# Substitutions in a minibinder against the kinase RBAM_037570

The starting design is a minibinder of 85 residues, modelled with its four helices and their connecting loops resting against MAP/microtubule affinity-regulating kinase 3 RBAM_037570, from Bacillaceae.

Target sequence: MKRFFSENFFQNSENKKVLEDYPLIGKGKDGEVYLLTPNQCIKYFFEEETCKKELAAFQIGQVSPVIPRLHEYGDHYIVMEYVQGTSLASHIKTEKSLSAELTAAVLNMLDELKDLGFTRWDAEIRHILINEDGELKVIDHKRAFSSDARVPVKLLKGLEKYGLAAEFLTTVKKLDPSRYLEWQLHMQVSENPHM

Starting design: MESIRELIEEQIATLLYLRDNAALYVDSDEWAAEYFERAEKRAAESEDGVTEEANIAYDPTSPVSLFEDEKEAQIDALEAILKAL

This is the structural model for those sequences.
């Protein structure tokens, strides 16, 4: 498949202007995301080192179905699968509930991240995407290796904001009692950092 | 007796702990409102059919992420001081 850009095209920051012809779908501190085709988006990174961190995780992740497909990359950009569908955050805001089936899918997603060697195998609920086939994809991997997660604190706090953390943990206890007990133990330790 | 190096290393360890546990320390009640409001505005202004869900996922930065970035910047500054020692 033809490349959209040469690997060093965006070393000249004036060349970023070519992206203005595409729909802007995201803008944050790390860069901007543009829609290139119905199924592909480009993340332009303001800093090459941030791109390098996210690309490293993205490349390792290509063996897992929960990581979006990598199509192209360069010094300041990544072209990846654009996941059509909804985020877990939007889903639970609308549904006000979390099915056992979706909980099982989230647990499997966490296991996939662990199996990739992502020491920070946690995610914000806005970065967990549900595609049109109901499959989970996770984005934003710049910190995949920055810490050693024991409990998915970001996930659980996101669920708590919508009143669904207790329901989620009840389902986790039914599906995987040993994981539930492990999480409960580490949450007690985290709540008392001085000990 | 603690050295200047040891004190800086202890501060870095504290900052790493805060970064890694950001969700416990950040009041993020307002982050959802900001995200949905910005996503709705961008979707309403889009001529290309970009959905509200896409704008939520890809934009904007959450309070948790901002807290993490702040701690990381502080760590980088302290690590630079350590290398100068």
């Amino acid at each position: 498949m033809k490349r959209f850009f040469s690997e060093n095209f965006f070393q000249n920051s004036e060349n970023k202007k070519v992206l203005e012809d595409y729909p802007l779908i995201g803008k944050g501190k790390d860069g901007e995301v543009y829609l290139l085709t119905p199924n592909q988006c480009i993340k332009y990174f303001f800093e090459e080192e941030t791109c390098k961190k996210e690309l490293a995780a993205f490349q390792i992740g290509q063996v897992s179905p929960v990581i979006p497909r990598l199509h192209e990359y360069g010094d300041h950009y990544i072209v990846m699968e654009y996941v059509q569908g909804t985020s877990l955050a939007s889903h639970i805001k609308t549904e006000k509930s979390l099915s056992a089936e979706l909980t099982a899918a989230v647990l499997n997603m966490l296991d996939e991240l662990k199996d990739l060697g992502f020491t920070r195998w946690d995610a914000e609920i806005r970065h967990i995407l549900i595609n049109e086939d109901g499959e989970l994809k996770v984005i934003d991997h710049k910190r995949a290796f920055s810490s050693d997660a024991r409990v998915p604190v970001k996930l659980l706090k996101g669920l708590e904001k919508y009143g669904l953390a207790a329901e989620f943990l009840t389902t986790v206890k039914k599906l995987d009692p040993s994981r539930y007990l492990e999480w409960q133990l580490h949450m007690q330790v985290s709540e008392n950092p001085h000990m | 007796m603690e050295s200047i190096r040891e004190l800086i290393e202890e501060q870095i360890a504290t900052l790493l702990y805060l970064r890694d546990n950001a969700a416990l320390y950040v009041d993020s009640d307002e982050w959802a409102a900001e995200y949905f409001e910005r996503a709705e505005k961008r979707a309403a202004e889009s001529e290309d059919g970009v959905t509200e869900e896409a704008n939520i996922a890809y934009d904007p930065t959450s309070p948790v992420s901002l807290f993490e970035d702040e701690k990381e910047a502080q760590i980088d500054a302290l690590e630079a001081i350590l290398k100068a020692l």

The binder's first helix lies against target V153, K154 and K157, its second against R126 and K93, and its third against Y82 and T86. The following loop sets binder Y58 among hydrophobic side chains, and the fourth helix faces a basic patch.

All structures and binding outcomes here are computational estimates, and none has been measured. Each round is compared with the reference, the best design up to that point.

## Round 1: D to R at position 29

Substituting D to R at position 29 is predicted to be damaging. D29, in helix 2, only grazes target K161, and the variant cannot be placed reliably. Repulsion between arginine and lysine is a plausible cause. The starting design remains the reference.

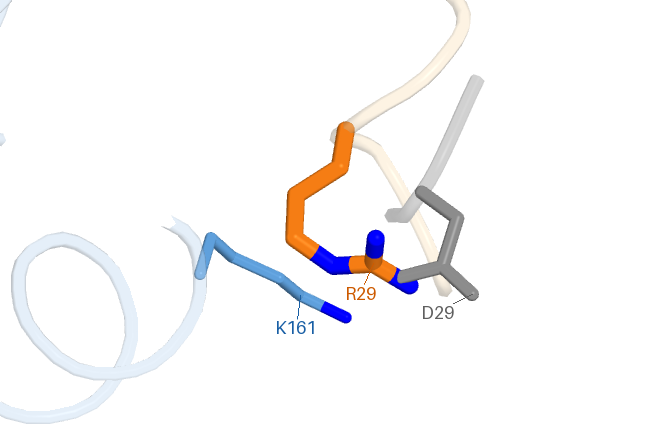
D to R at position 29 near target K161, overlaid on the earlier pose, with the old side chain gray, the new one orange and target residues blue. These views use one predicted model apiece and draw its polar contacts as dashes; the text follows the consensus of the predictions, so the two can differ.

## Round 2: N to Y at position 55

With N to Y at position 55, the modelled interface improves greatly. In helix 3, asparagine merely brushes target L24 and I25, whereas tyrosine rests against I25, probably covering this nonpolar surface better. Binder E53 also gains hydrogen bonds to target T86 and the S87 backbone. This variant becomes the reference.

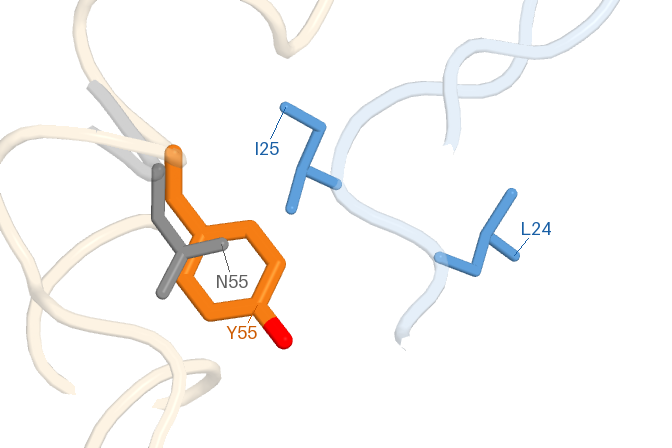
N to Y at position 55, with target L24 and I25.

## Round 3: A to D at position 33

The substitution A to D at position 33 is predicted to be tolerated. Neither residue makes a lasting target contact from this helix 2 site, which may explain the indifference. The reference keeps alanine.

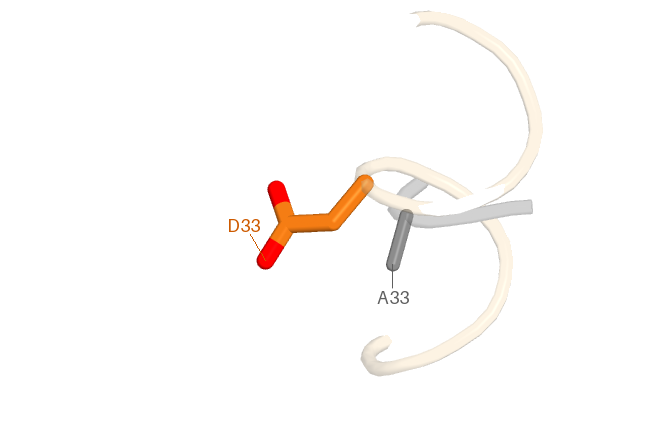
A to D at position 33, with no target residue near enough to draw.

## Round 4: V to W at position 50

After V to W at position 50, the modelled interface deteriorates sharply. Both loop residues lie against target I25, so the contacts offer little explanation, though tryptophan may be too bulky here. Valine stays.

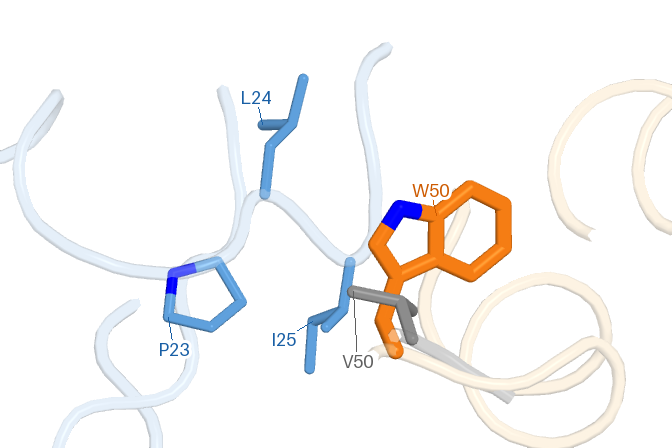
V to W at position 50, with target P23, L24 and I25.

## Round 5: A to M at position 32

Changing A to M at position 32 is predicted to be advantageous. Alanine in helix 2 touches target K161, while methionine also reaches Y162, and the binder A57 backbone gains a hydrogen bond to target R126. The longer side chain presumably fills space that alanine leaves open. M32 is carried forward.

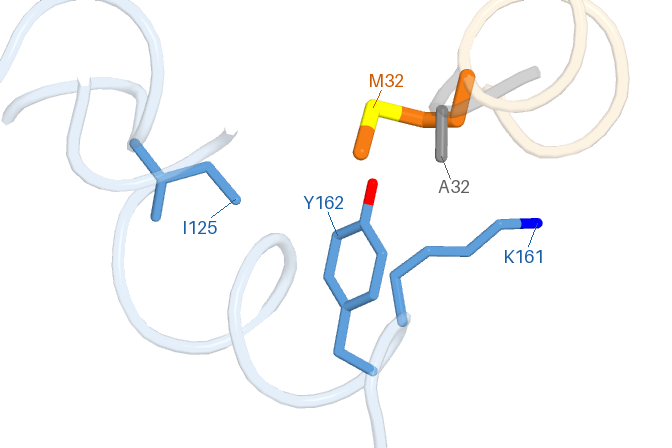
A to M at position 32, with target I125, K161 and Y162.

## Round 6: Y to F at position 35 and S to A at position 62

Together, Y to F at position 35 and S to A at position 62 are predicted to be severely damaging. In the reference, Y35 in helix 2 leans on and hydrogen-bonds to target R126, while loop residue S62 bonds to target E124. The variant lacks both hydroxyls, has no dependable pose and is discarded. Either loss, or both, could be responsible.

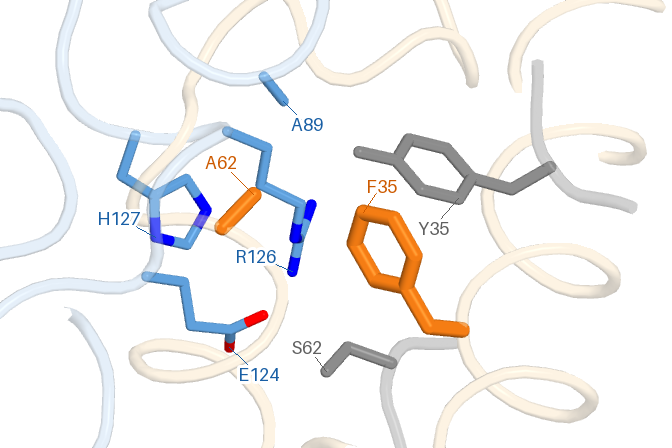
Y to F at position 35 and S to A at position 62, overlaid on the earlier pose near target E124 and R126.

## Round 7: D to I at position 59

With D to I at position 59, the modelled interface deteriorates greatly. Loop residue D59 hydrogen-bonds to target R126 through its backbone, and the variant's placement is uncertain. A backbone bond does not explain a side-chain preference, but branched, nonpolar isoleucine may distort the loop. D59 is retained.

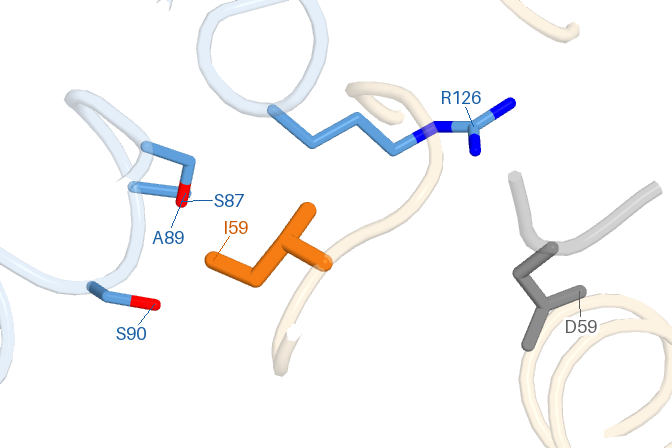
D to I at position 59, overlaid on the earlier pose near target S87, A89, S90 and R126.

## Round 8: F to Q at position 36

The substitution F to Q at position 36 is predicted to be damaging. From helix 2, phenylalanine covers target A89, S90 and K93, whereas glutamine only skims K93, K161 and Y162. Binder M32 also loses its packing. The broad ring seems to fit better than a flexible amide, and it stays.

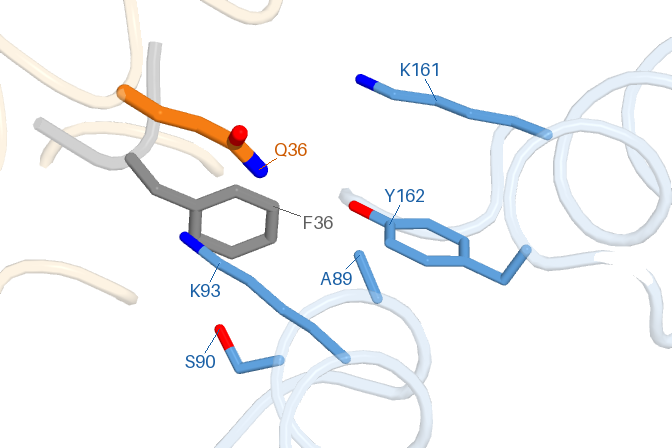
F to Q at position 36, with target A89, S90, K93, K161 and Y162.

## Round 9: E to Q at position 53

The modelled interface deteriorates with E to Q at position 53. This helix 3 residue still touches target T86 but loses its hydrogen bonds to S90 and the S87 backbone, probably because an amide accepts them less well than a carboxylate. The reference is unchanged.

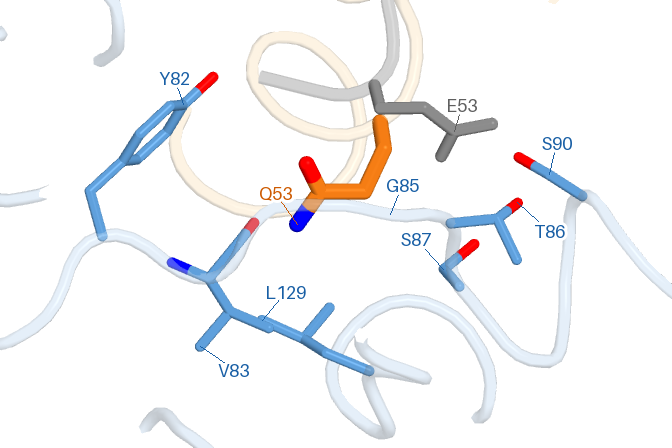
E to Q at position 53, with target residues including T86, S87 and S90.

## Round 10: A to S at position 23

Changing A to S at position 23 is predicted to be damaging. Alanine in helix 1 nestles among target V153, K154 and K157, while serine keeps only K157. A hydroxyl may be poorly suited to a niche lined by valine and the hydrocarbon stems of lysines. Alanine is kept.

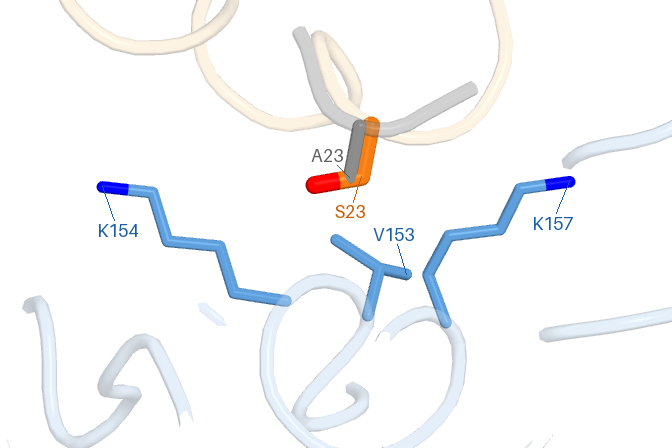
A to S at position 23, with target V153, K154 and K157.

## Round 11: E to W at position 68

Following E to W at position 68, the modelled interface deteriorates severely. Glutamate in helix 4 forms salt bridges with target R120, R143 and K154. Tryptophan finds no stable partner and the binder shifts, suggesting that charge pairing here helps set its orientation. The variant is dropped.

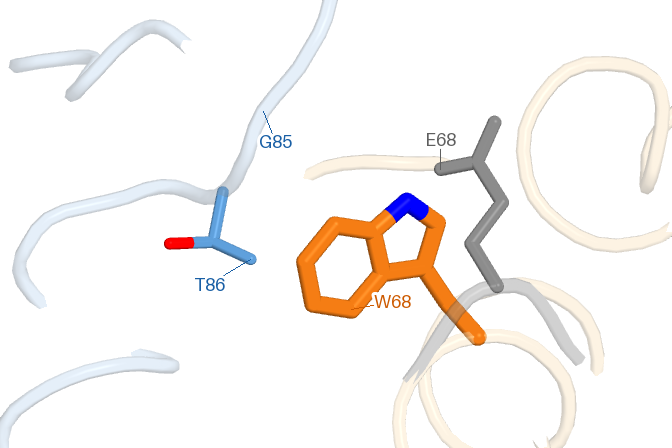
E to W at position 68, with the old binder overlaid on the new pose and target G85 and T86 drawn.

## Round 12: M to E at position 32

Substituting M to E at position 32 is predicted to be tolerated. Glutamate stays against target K161 but gives up Y162. Since both residues outdo alanine, reach alongside the lysine may matter more than hydrophobicity. The reference retains methionine.

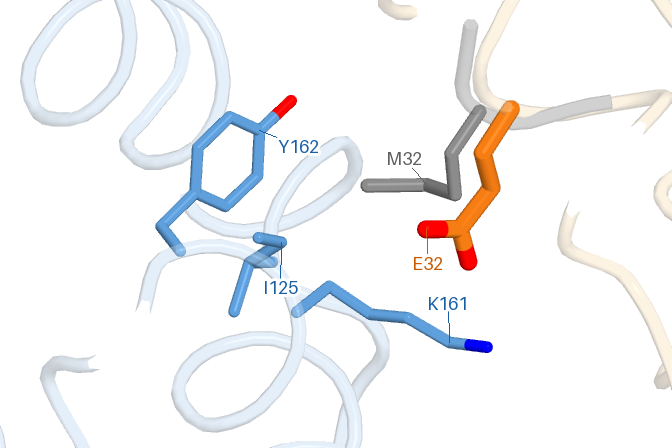
M to E at position 32, with target I125, K161 and Y162.

## Round 13: D to N at position 29

The substitution D to N at position 29 is predicted to be highly damaging. In the current reference, D29 lies against target K161, forming a salt bridge and a backbone hydrogen bond. Asparagine, similar in shape but neutral, yields no reliable pose, which points to a role for the charge. D29 stays.

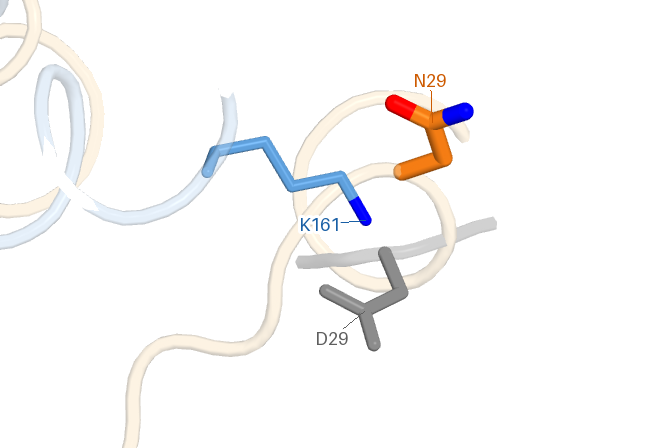
D to N at position 29, overlaid on the earlier pose near target K161.

## Round 14: D to G at position 29

With D to G at position 29, the modelled interface deteriorates steeply. Glycine cannot form the salt bridge to target K161, and the binder's position becomes uncertain. It may also loosen the helix, but loss of negative charge is common to all three replacements. The reference stands.

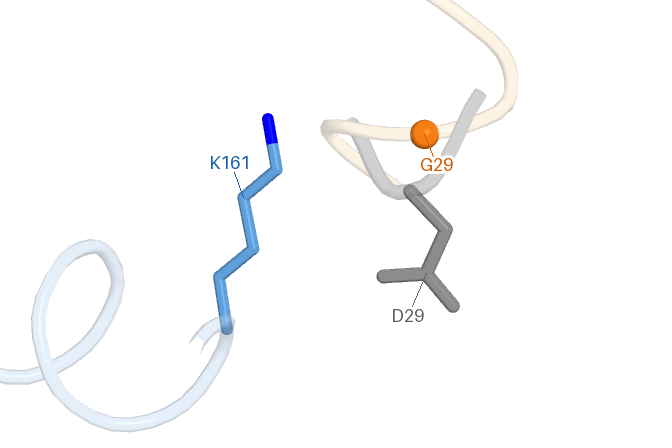
D to G at position 29, with target K161.

## Round 15: S to Q at position 28 and A to D at position 33

When S to Q at position 28 accompanies A to D at position 33, the modelled interface improves. Neither old residue holds a target contact. Now Q28 reaches from its loop to hydrogen-bond with target E124, and D33 forms a salt bridge with target K161. D33 alone was neutral, but on an earlier reference, so the gain cannot be assigned to either substitution. Both enter the reference.

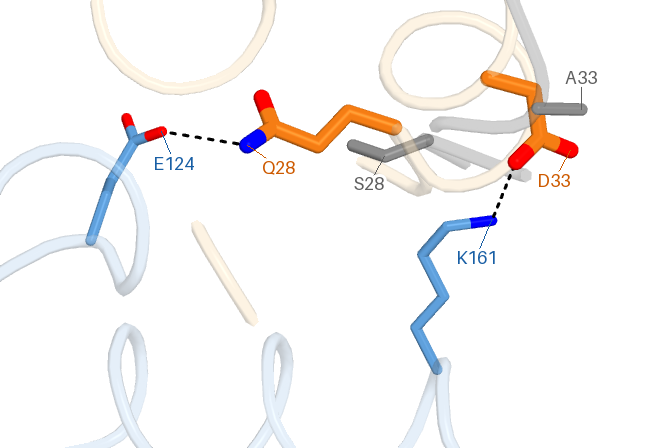
S to Q at position 28 and A to D at position 33, with target E124 and K161.

## Round 16: Y to L at position 58 and P to N at position 60

Combining Y to L at position 58 with P to N at position 60 is predicted to be damaging. Y58 sits among target I25, V33, C41, Y82 and I139 and hydrogen-bonds to the V83 backbone, whereas leucine meets only L24. Position 60 trades contact with target G28 for a backbone hydrogen bond to K27. An emptied pocket or a looser loop could account for the result, and neither substitution is kept.

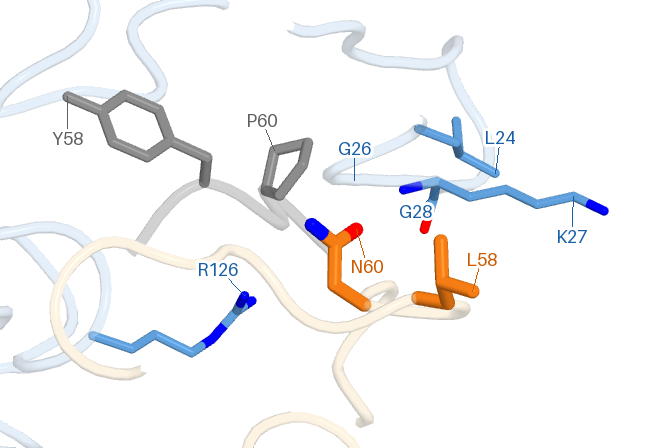
Y to L at position 58 and P to N at position 60, with the old binder overlaid on the new pose near target L24, K27 and G28.

## Round 17: L to K at position 16

Changing L to K at position 16 is predicted to be tolerated. Leucine in helix 1 has no persistent target contact, and lysine just reaches target D148. Binder R19 gains a salt bridge to D148 while binder E68 and E72 lose theirs to target R143, changes that may offset each other. Leucine remains.

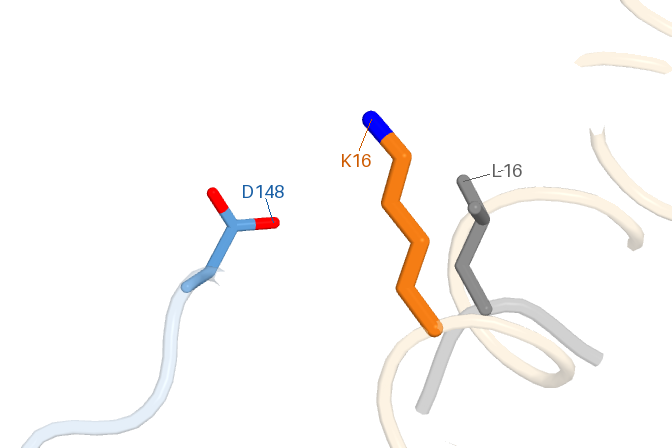
L to K at position 16, with target D148.

## The resulting design and the target's preferences

The best design is that of round 15, whose modelled interface is confidently predicted and greatly improved over the start. It carries S to Q at position 28, A to M at position 32, A to D at position 33 and N to Y at position 55.

Final design: MESIRELIEEQIATLLYLRDNAALYVDQDEWMDEYFERAEKRAAESEDGVTEEAYIAYDPTSPVSLFEDEKEAQIDALEAILKAL

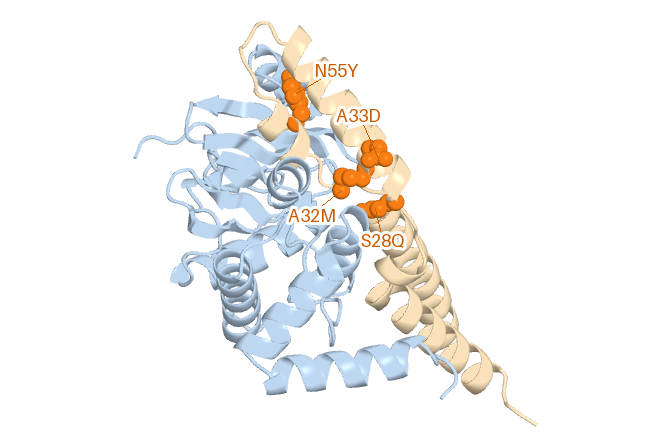
The final complex, with the target pale blue, the binder pale orange and side chains that differ from the start as orange spheres.

The predictions favor aromatic side chains on the target's nonpolar surfaces: binder Y55 on I25, F36 beside A89 and K93, and probably Y58 in the pocket around V33 and Y82. They favor acidic residues at binder position 29, facing K161, at 68, facing R120, R143 and K154, and at 53, accepting hydrogen bonds from S87 and S90. Binder position 32 suits a long side chain, and position 23 a small nonpolar one.

Evidence from paired substitutions supports combining binder Q28 with D33, keeping Y58 with P60, and preserving the hydroxyls of Y35 and S62. The predictions argue against removing the acids at binder positions 29, 53, 59 and 68, introducing polar groups at 23 or 36, and placing tryptophan at 50.